# What does the surface around Trp77 of an HD domain ask of a binder?

What stands out at this site? Trp77, a broad aromatic residue held in a loop of the target, next to Pro78. Around it lie Trp16 and Tyr17, a greasy patch with Leu88 and Leu189, a group of arginines (Arg58, Arg84, Arg85, Arg91) and a few acids, among them Asp61, Asp73 and Asp183.

What is the target? An HD domain-containing protein from Rothia. The chain may be one domain of a longer protein.

Target sequence: MGEFRLRRPTAGVKCWYQLPFRIGLAQRTGTVAGAVNSQESKPTEVLMSNSYYKEMVRLADSIADKAHEGQTDRNGWPYISHPRRVALGARKLVSEMAAATHPDSSLEELKTEAQIVALLHDTVEDTGVSLAYLARHFSARIVDAIDALTHRPGESRESYLSRVRVNDLARLVKLADIADNTDPHRLALLPEPTRSTLMIKYEHSLKLLHLND

What is the binder? A 94-residue minibinder whose first and fourth helices, as modelled, face the target. Its starting pose is not predicted with confidence, so its contacts cannot be named.

Starting binder sequence: MSFTEKLPQLMQAIDTLRALMVVESSSSSSSEEKKVKKKLKNGNGLEDVRDELRDLIEELEEEAEEDDDPEADFLRRLGKDAEKAAEKLEKRRR

How far can any of this be trusted? Structures and binding effects alike are a prediction model's reasonable guesses, not measurements. Whether any of these designs really binds is unknown.

Each variant below is compared with the incumbent, the best design so far.

## R18L

Arg18 sits on helix 1 of the binder, and its contacts in the incumbent are unclear. Does R18L, which swaps a long positive side chain for a neutral greasy one, leave binding intact?

No, it is predicted to impair binding, and the incumbent stays. The variant has no reliable pose either. A likely reason is charge: the site contains acids, and leucine cannot pair with them.

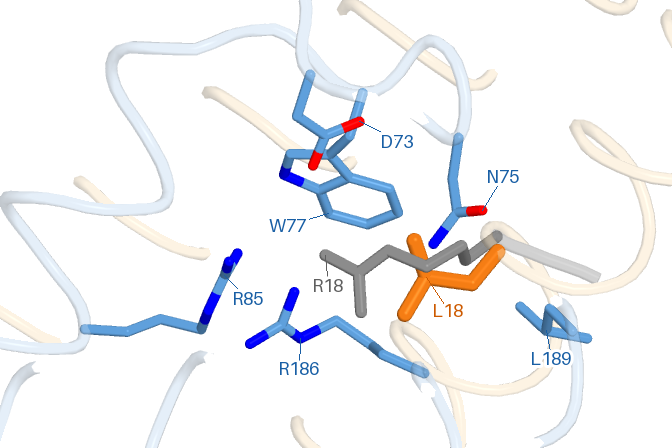
Close-up of R18L, with the old side chain in gray, the new one in orange and target residues in blue, including Asp73, Asn75, Trp77 and Leu189. Throughout, dashed lines are the polar contacts of just the one model drawn; some don't hold up in repeat predictions, and the text doesn't count them.

## L17F and D73G

Two mutations come together here: L17F on helix 1, and D73G on helix 4, which removes an acidic side chain from the binder. Neither old residue has a contact that can be named. Weaker or stronger: the binder with both?

Weaker, by prediction, so the incumbent stays. The new contacts are unresolved too. Glycine brings no charge to a site rich in arginines, which may matter, but the pair cannot be separated.

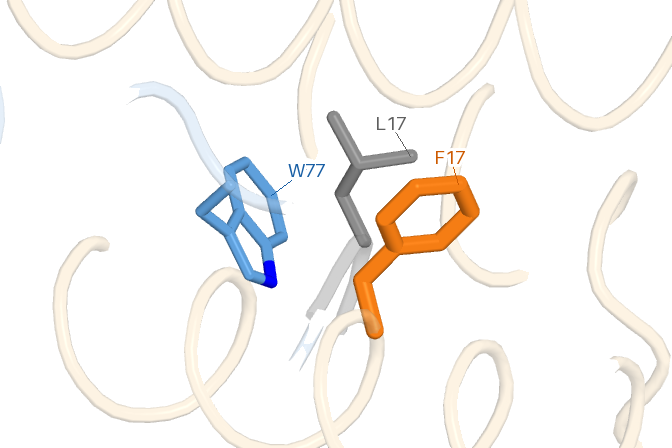
Close-up of L17F beside the target's Trp77.

## L78Y

Leu78 is on helix 4 of the binder, again without a contact that can be named. Is the L78Y variant worth synthesizing if the goal is tighter predicted binding?

No, it is predicted to bind less well, and the incumbent keeps its place. No dependable pose shows where the tyrosine goes. It is larger than leucine and carries a polar hydroxyl, and either change could be unwelcome.

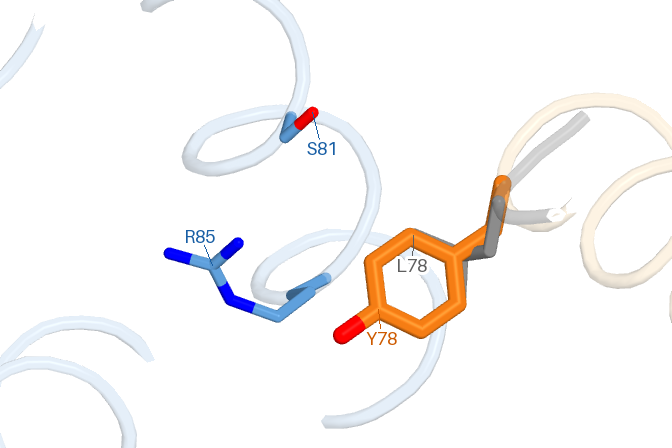
Close-up of L78Y, with the old binder laid onto the new pose, near the target's Ser81 and Arg85.

## M11F and E71Y

M11F trades one greasy side chain for another on helix 1, while E71Y replaces an acid on helix 4 with a neutral aromatic residue. The incumbent's contacts at both places are unknown. Can one tell whether this pair damages the interface?

It likely does not: predicted binding holds at about the same level. That is no gain, so the incumbent stays. The pose remains uncertain, and two opposing effects could be hiding each other.

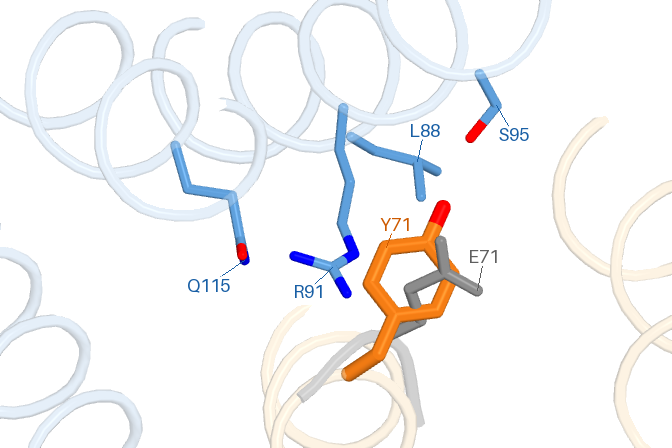
Close-up of E71Y near the target's Leu88, Arg91, Ser95 and Gln115.

## I14L

Ile14 sits on helix 1, its partners still unclear. Leucine has the same size and greasiness and differs only in where it branches. Does I14L leave binding intact?

No, the model expects weaker binding, and the incumbent stays. The shape of the side chain may matter here, but without a trustworthy pose the contacts do not explain the result.

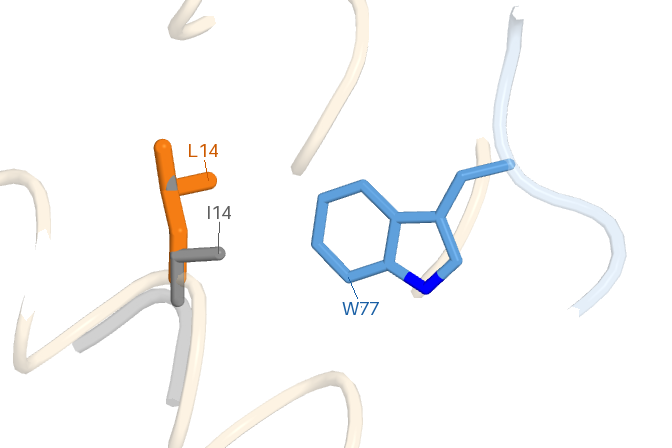
Close-up of I14L, with the old binder laid onto the new pose, beside the target's Trp77.

## D68E and D73E

Both mutations keep the negative charge and lengthen the side chain. Residue 68 is in the loop before helix 4, and residue 73 is on that helix. Neither aspartate has a contact that can be named. Weaker or stronger?

Stronger, by prediction, and this variant becomes the incumbent. The pose is now clear enough to read. The binder's Glu73 forms a salt bridge with the target's Arg58, while Glu68 has no lasting contact with the target. The longer acid at 73 may reach the arginine more easily, though the two mutations are not tested apart.

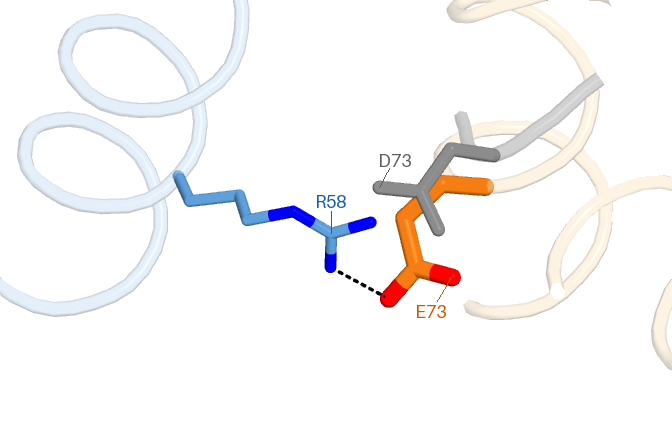
Close-up of D73E near the target's Arg58.

## P70V

Pro70, at the start of helix 4, rests against the target's Lys54. Is the P70V variant worth synthesizing if the goal is tighter predicted binding?

Probably not; predicted binding looks unchanged, and the incumbent stays. Val70 leans on the same lysine. Both side chains are small and greasy, so one plausibly stands in for the other.

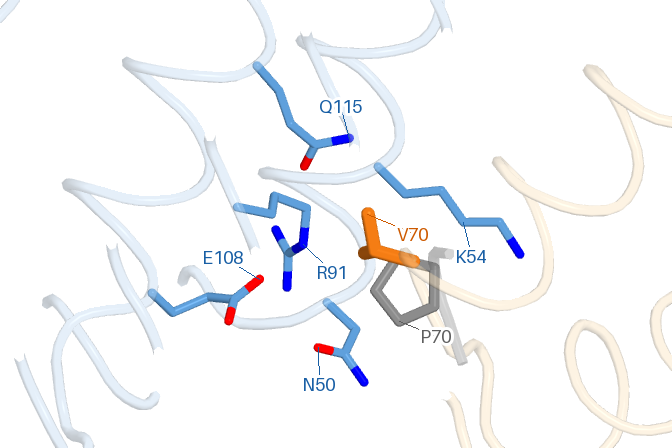
Close-up of P70V near target residues including Asn50, Lys54, Arg91 and Gln115.

## K84Q

The binder's Lys84, on helix 4, has no lasting contact with the target. Does K84Q, which removes its positive charge, damage the interface?

Probably not: binding is predicted to hold, about level with the incumbent, which stays. Gln84 makes no lasting contact either. With nothing to lose or gain at the surface, a flat result is unsurprising.

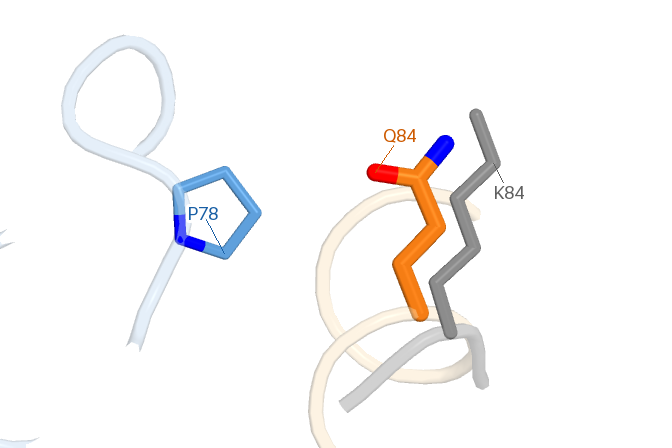
Close-up of K84Q near the target's Pro78.

## I14K and E32I

In the incumbent, Ile14 packs against the target's Trp77, and Glu32, on helix 2, only grazes Arg8. I14K puts a charge on the first spot, and E32I puts a greasy residue on the second. Do they leave binding intact?

No, binding is predicted to suffer badly, and the incumbent stays. The variant has no reliable pose. A charged lysine is probably a poor replacement for a greasy side chain against tryptophan, but the share owed to E32I is unknown.

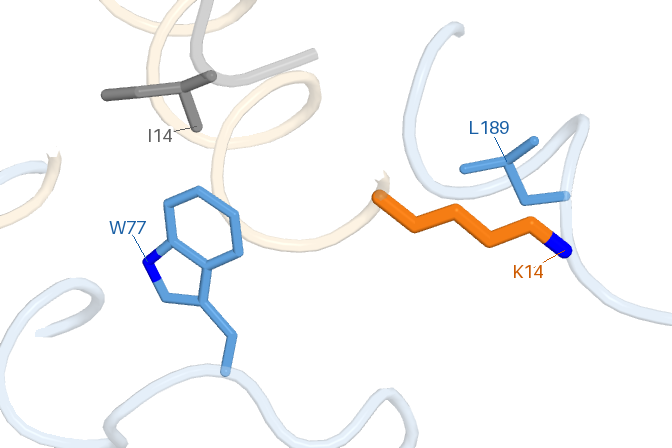
Close-up of I14K, with the variant laid onto the earlier design's pose, near the target's Trp77 and Leu189.

## A19V and R77E

Ala19, on helix 1, packs on the target's Leu189. The binder's Arg77, on helix 4, forms a salt bridge with Asp61 and lies along Arg84, although Arg84 and Arg58 are like charges close by. A19V adds bulk, and R77E reverses a charge. Weaker or stronger?

Weaker, by prediction, and the incumbent stays. The new contacts cannot be read. Glutamate cannot form the salt bridge with Asp61, which may explain part of the loss, but A19V may contribute as well.

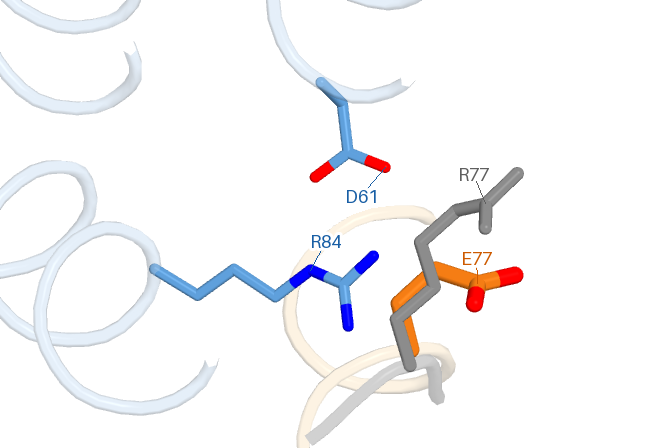
Close-up of R77E near the target's Asp61 and Arg84.

## D48G and D81Y

Asp48, on helix 3, has no lasting contact with the target. Asp81, on helix 4, forms a salt bridge with Arg84 and a hydrogen bond to Ser81. Is a variant with D48G and D81Y worth synthesizing if the goal is tighter predicted binding?

No, its predicted binding is far weaker, so the incumbent stays. No dependable pose remains. Tyrosine has no negative charge to offer Arg84, a likely cost, though D48G is not ruled out as a cause.

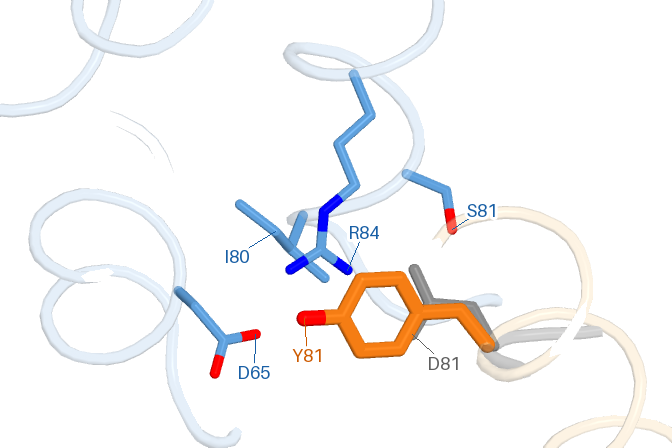
Close-up of D81Y, with the variant laid onto the earlier design's pose, near the target's Asp65, Ile80, Ser81 and Arg84.

## F74Y

Phe74, on helix 4, packs on the target's Leu88 and Leu119. F74Y keeps the ring and adds a hydroxyl. Does that damage the interface?

Yes, binding is predicted to suffer, and by a large margin. The incumbent stays. The tyrosine's contacts are unresolved, but this is a single mutation, so the predicted loss belongs to it. A polar group is probably unwelcome beside two leucines.

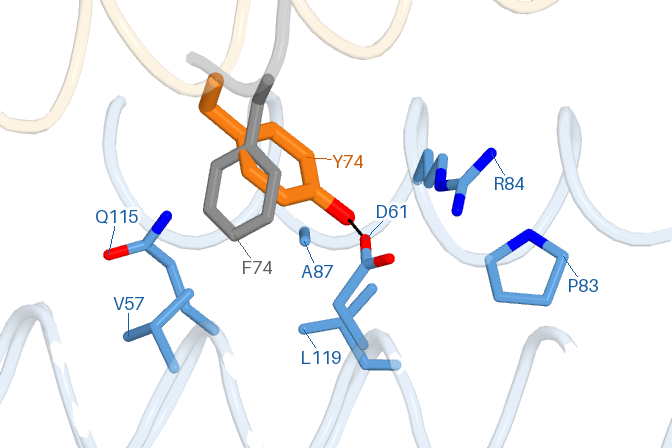
Close-up of F74Y near target residues including Val57, Arg84, Gln115 and Leu119.

## E73D and R77V

The binder's Glu73 holds its salt bridge with Arg58, and its Arg77 holds the one with Asp61. E73D shortens the acid, and R77V removes the positive charge. Do they leave binding intact?

No, the prediction is weaker binding, and the incumbent stays. The variant has no reliable pose. Valine cannot pair with Asp61, and the shorter aspartate may reach Arg58 less well, but how the loss divides is unknown.

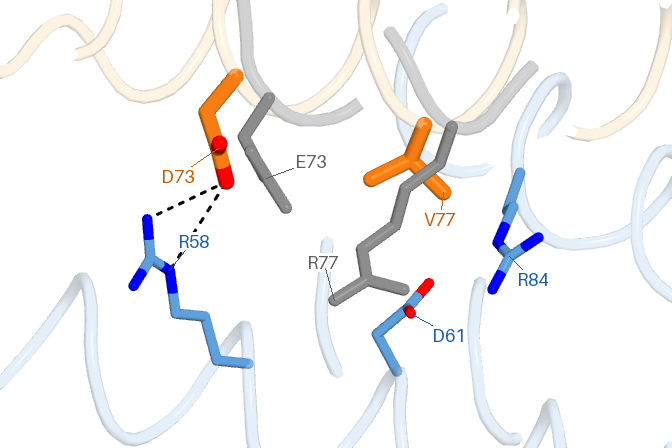
Close-up of R77V and E73D near the target's Arg58, Asp61 and Arg84.

## Q9L and D48W

Gln9, on helix 1, and Asp48, on helix 3, both lack lasting contacts with the target. Q9L and D48W make both positions greasier. Weaker or stronger?

Much weaker, by prediction, so the incumbent stays. No trustworthy pose shows what the new residues do. The old ones had no contacts to lose, so the interface does not explain this result.

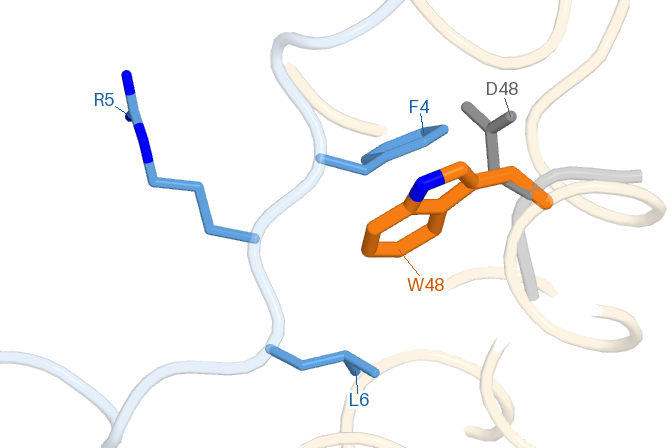
Close-up of D48W near the target's Phe4, Arg5 and Leu6.

## L7F

Leu7, near the start of helix 1, packs on the target's Trp16 and Tyr17. Is the L7F variant worth synthesizing if the goal is tighter predicted binding?

No, the model expects it to bind less well, and the incumbent stays. The phenylalanine's own contacts cannot be read. It is greasy too, so its greater size is the likelier problem.

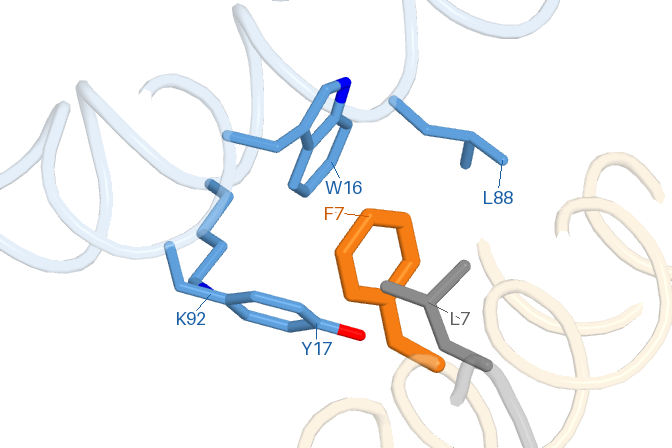
Close-up of L7F near the target's Trp16, Tyr17, Leu88 and Lys92.

## E59Q and F74I

Glu59, on helix 3, has no lasting contact with the target, while Phe74 packs on Leu88 and Leu119. E59Q removes a charge, and F74I replaces an aromatic ring with a smaller greasy side chain. Does the pair damage the interface?

No, it is predicted to benefit binding, and this variant becomes the incumbent. Ile74 packs on Arg84 and Leu88, and Gln59 still has no lasting contact. The pose shifts: Pro70 gains Val57, while Leu7 loses Trp16 and Tyr17, and Met11 loses Arg85. Ile74 is greasy and compact, which may suit the spot, but E59Q is not tested separately.

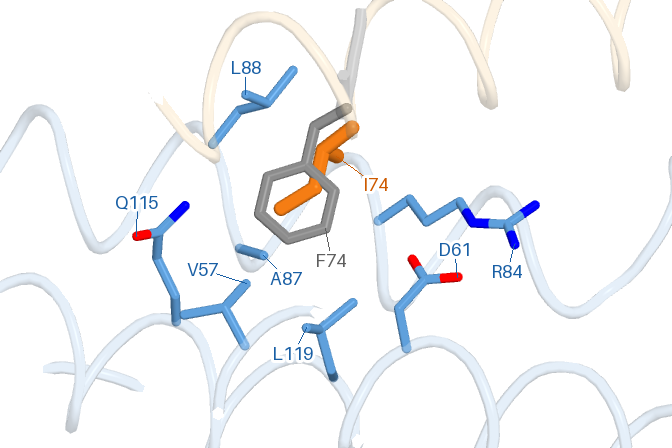
Close-up of F74I near target residues including Arg84, Leu88, Gln115 and Leu119.

## E71Q

Glu71, on helix 4, packs on the target's Leu88 and Arg91. E71Q keeps nearly the same size but removes the negative charge. Does it leave binding intact?

Yes, and it is predicted to improve it greatly, so this variant becomes the incumbent. Gln71 still packs on Arg91 and gains a hydrogen bond to Gln115, a sensible match between two polar, uncharged side chains. The pose shifts as well. The binder's Arg18 trades a salt bridge with Asp183 for one with the target's Asp73 and adds a hydrogen bond to Asn75, and Met11 packs on Arg85 again. Met21 loses Gly76, and Glu73 no longer packs on Arg58. The gain may therefore come from the whole rearrangement.

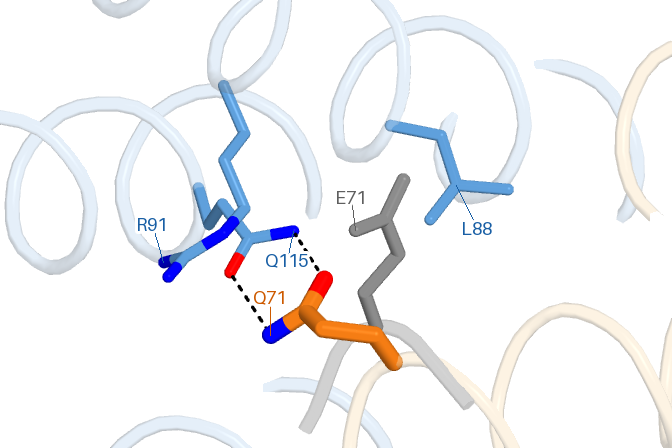
Close-up of E71Q near the target's Leu88, Arg91 and Gln115.

## Which design comes out on top?

The E71Q variant does. It carries D68E, D73E, E59Q, F74I and E71Q, and it is predicted to bind far better than the starting design, in a confidently modelled pose.

Final binder sequence: MSFTEKLPQLMQAIDTLRALMVVESSSSSSSEEKKVKKKLKNGNGLEDVRDELRDLIEQLEEEAEEDEDPQAEILRRLGKDAEKAAEKLEKRRR

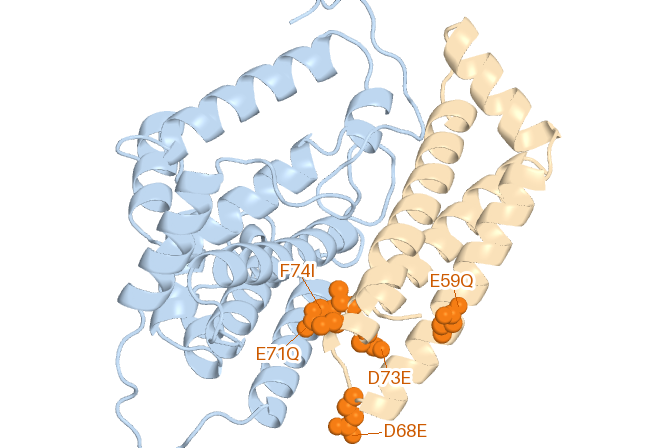
The whole final complex, with the target in pale blue, the binder in pale orange and the side chains that differ from the start as orange spheres.

## What does this target want from a binder?

Where does it want greasy side chains? Along helix 1, Leu7 covers Trp16 and Tyr17, while Leu17 and Met21 cover Trp77. The predictions favor leucine over phenylalanine at 7, and isoleucine over leucine at 14. On helix 4, they favor leucine over tyrosine at 78, and a purely greasy residue at 74, where tyrosine does badly and isoleucine arrives with a gain shared with E59Q. Position 70 accepts proline or valine.

Where does it want charge? Arg18 meets the target's Asp73, Arg77 meets Asp61, and Asp81 meets Arg84. Losing the charge at 18 is predicted to weaken binding by itself; the evidence at 77 and 81 comes only from paired mutations. Glutamate at 73 looks preferable to aspartate or glycine, again only from pairs, and its contact with Arg58 is absent from the final model.

Where does it want a neutral polar group? At 71, where glutamine reaches Gln115. Losing the charge may not be enough, since tyrosine there, paired with M11F, brings no predicted gain.

What is best avoided? The predictions advise against a hydroxyl at 74, extra bulk at 7 and a lost positive charge at 18. They also urge caution at 48, where both variants are predicted to do much worse, each alongside another mutation and with no contact to explain it. Lys84 appears free to change, at least to glutamine.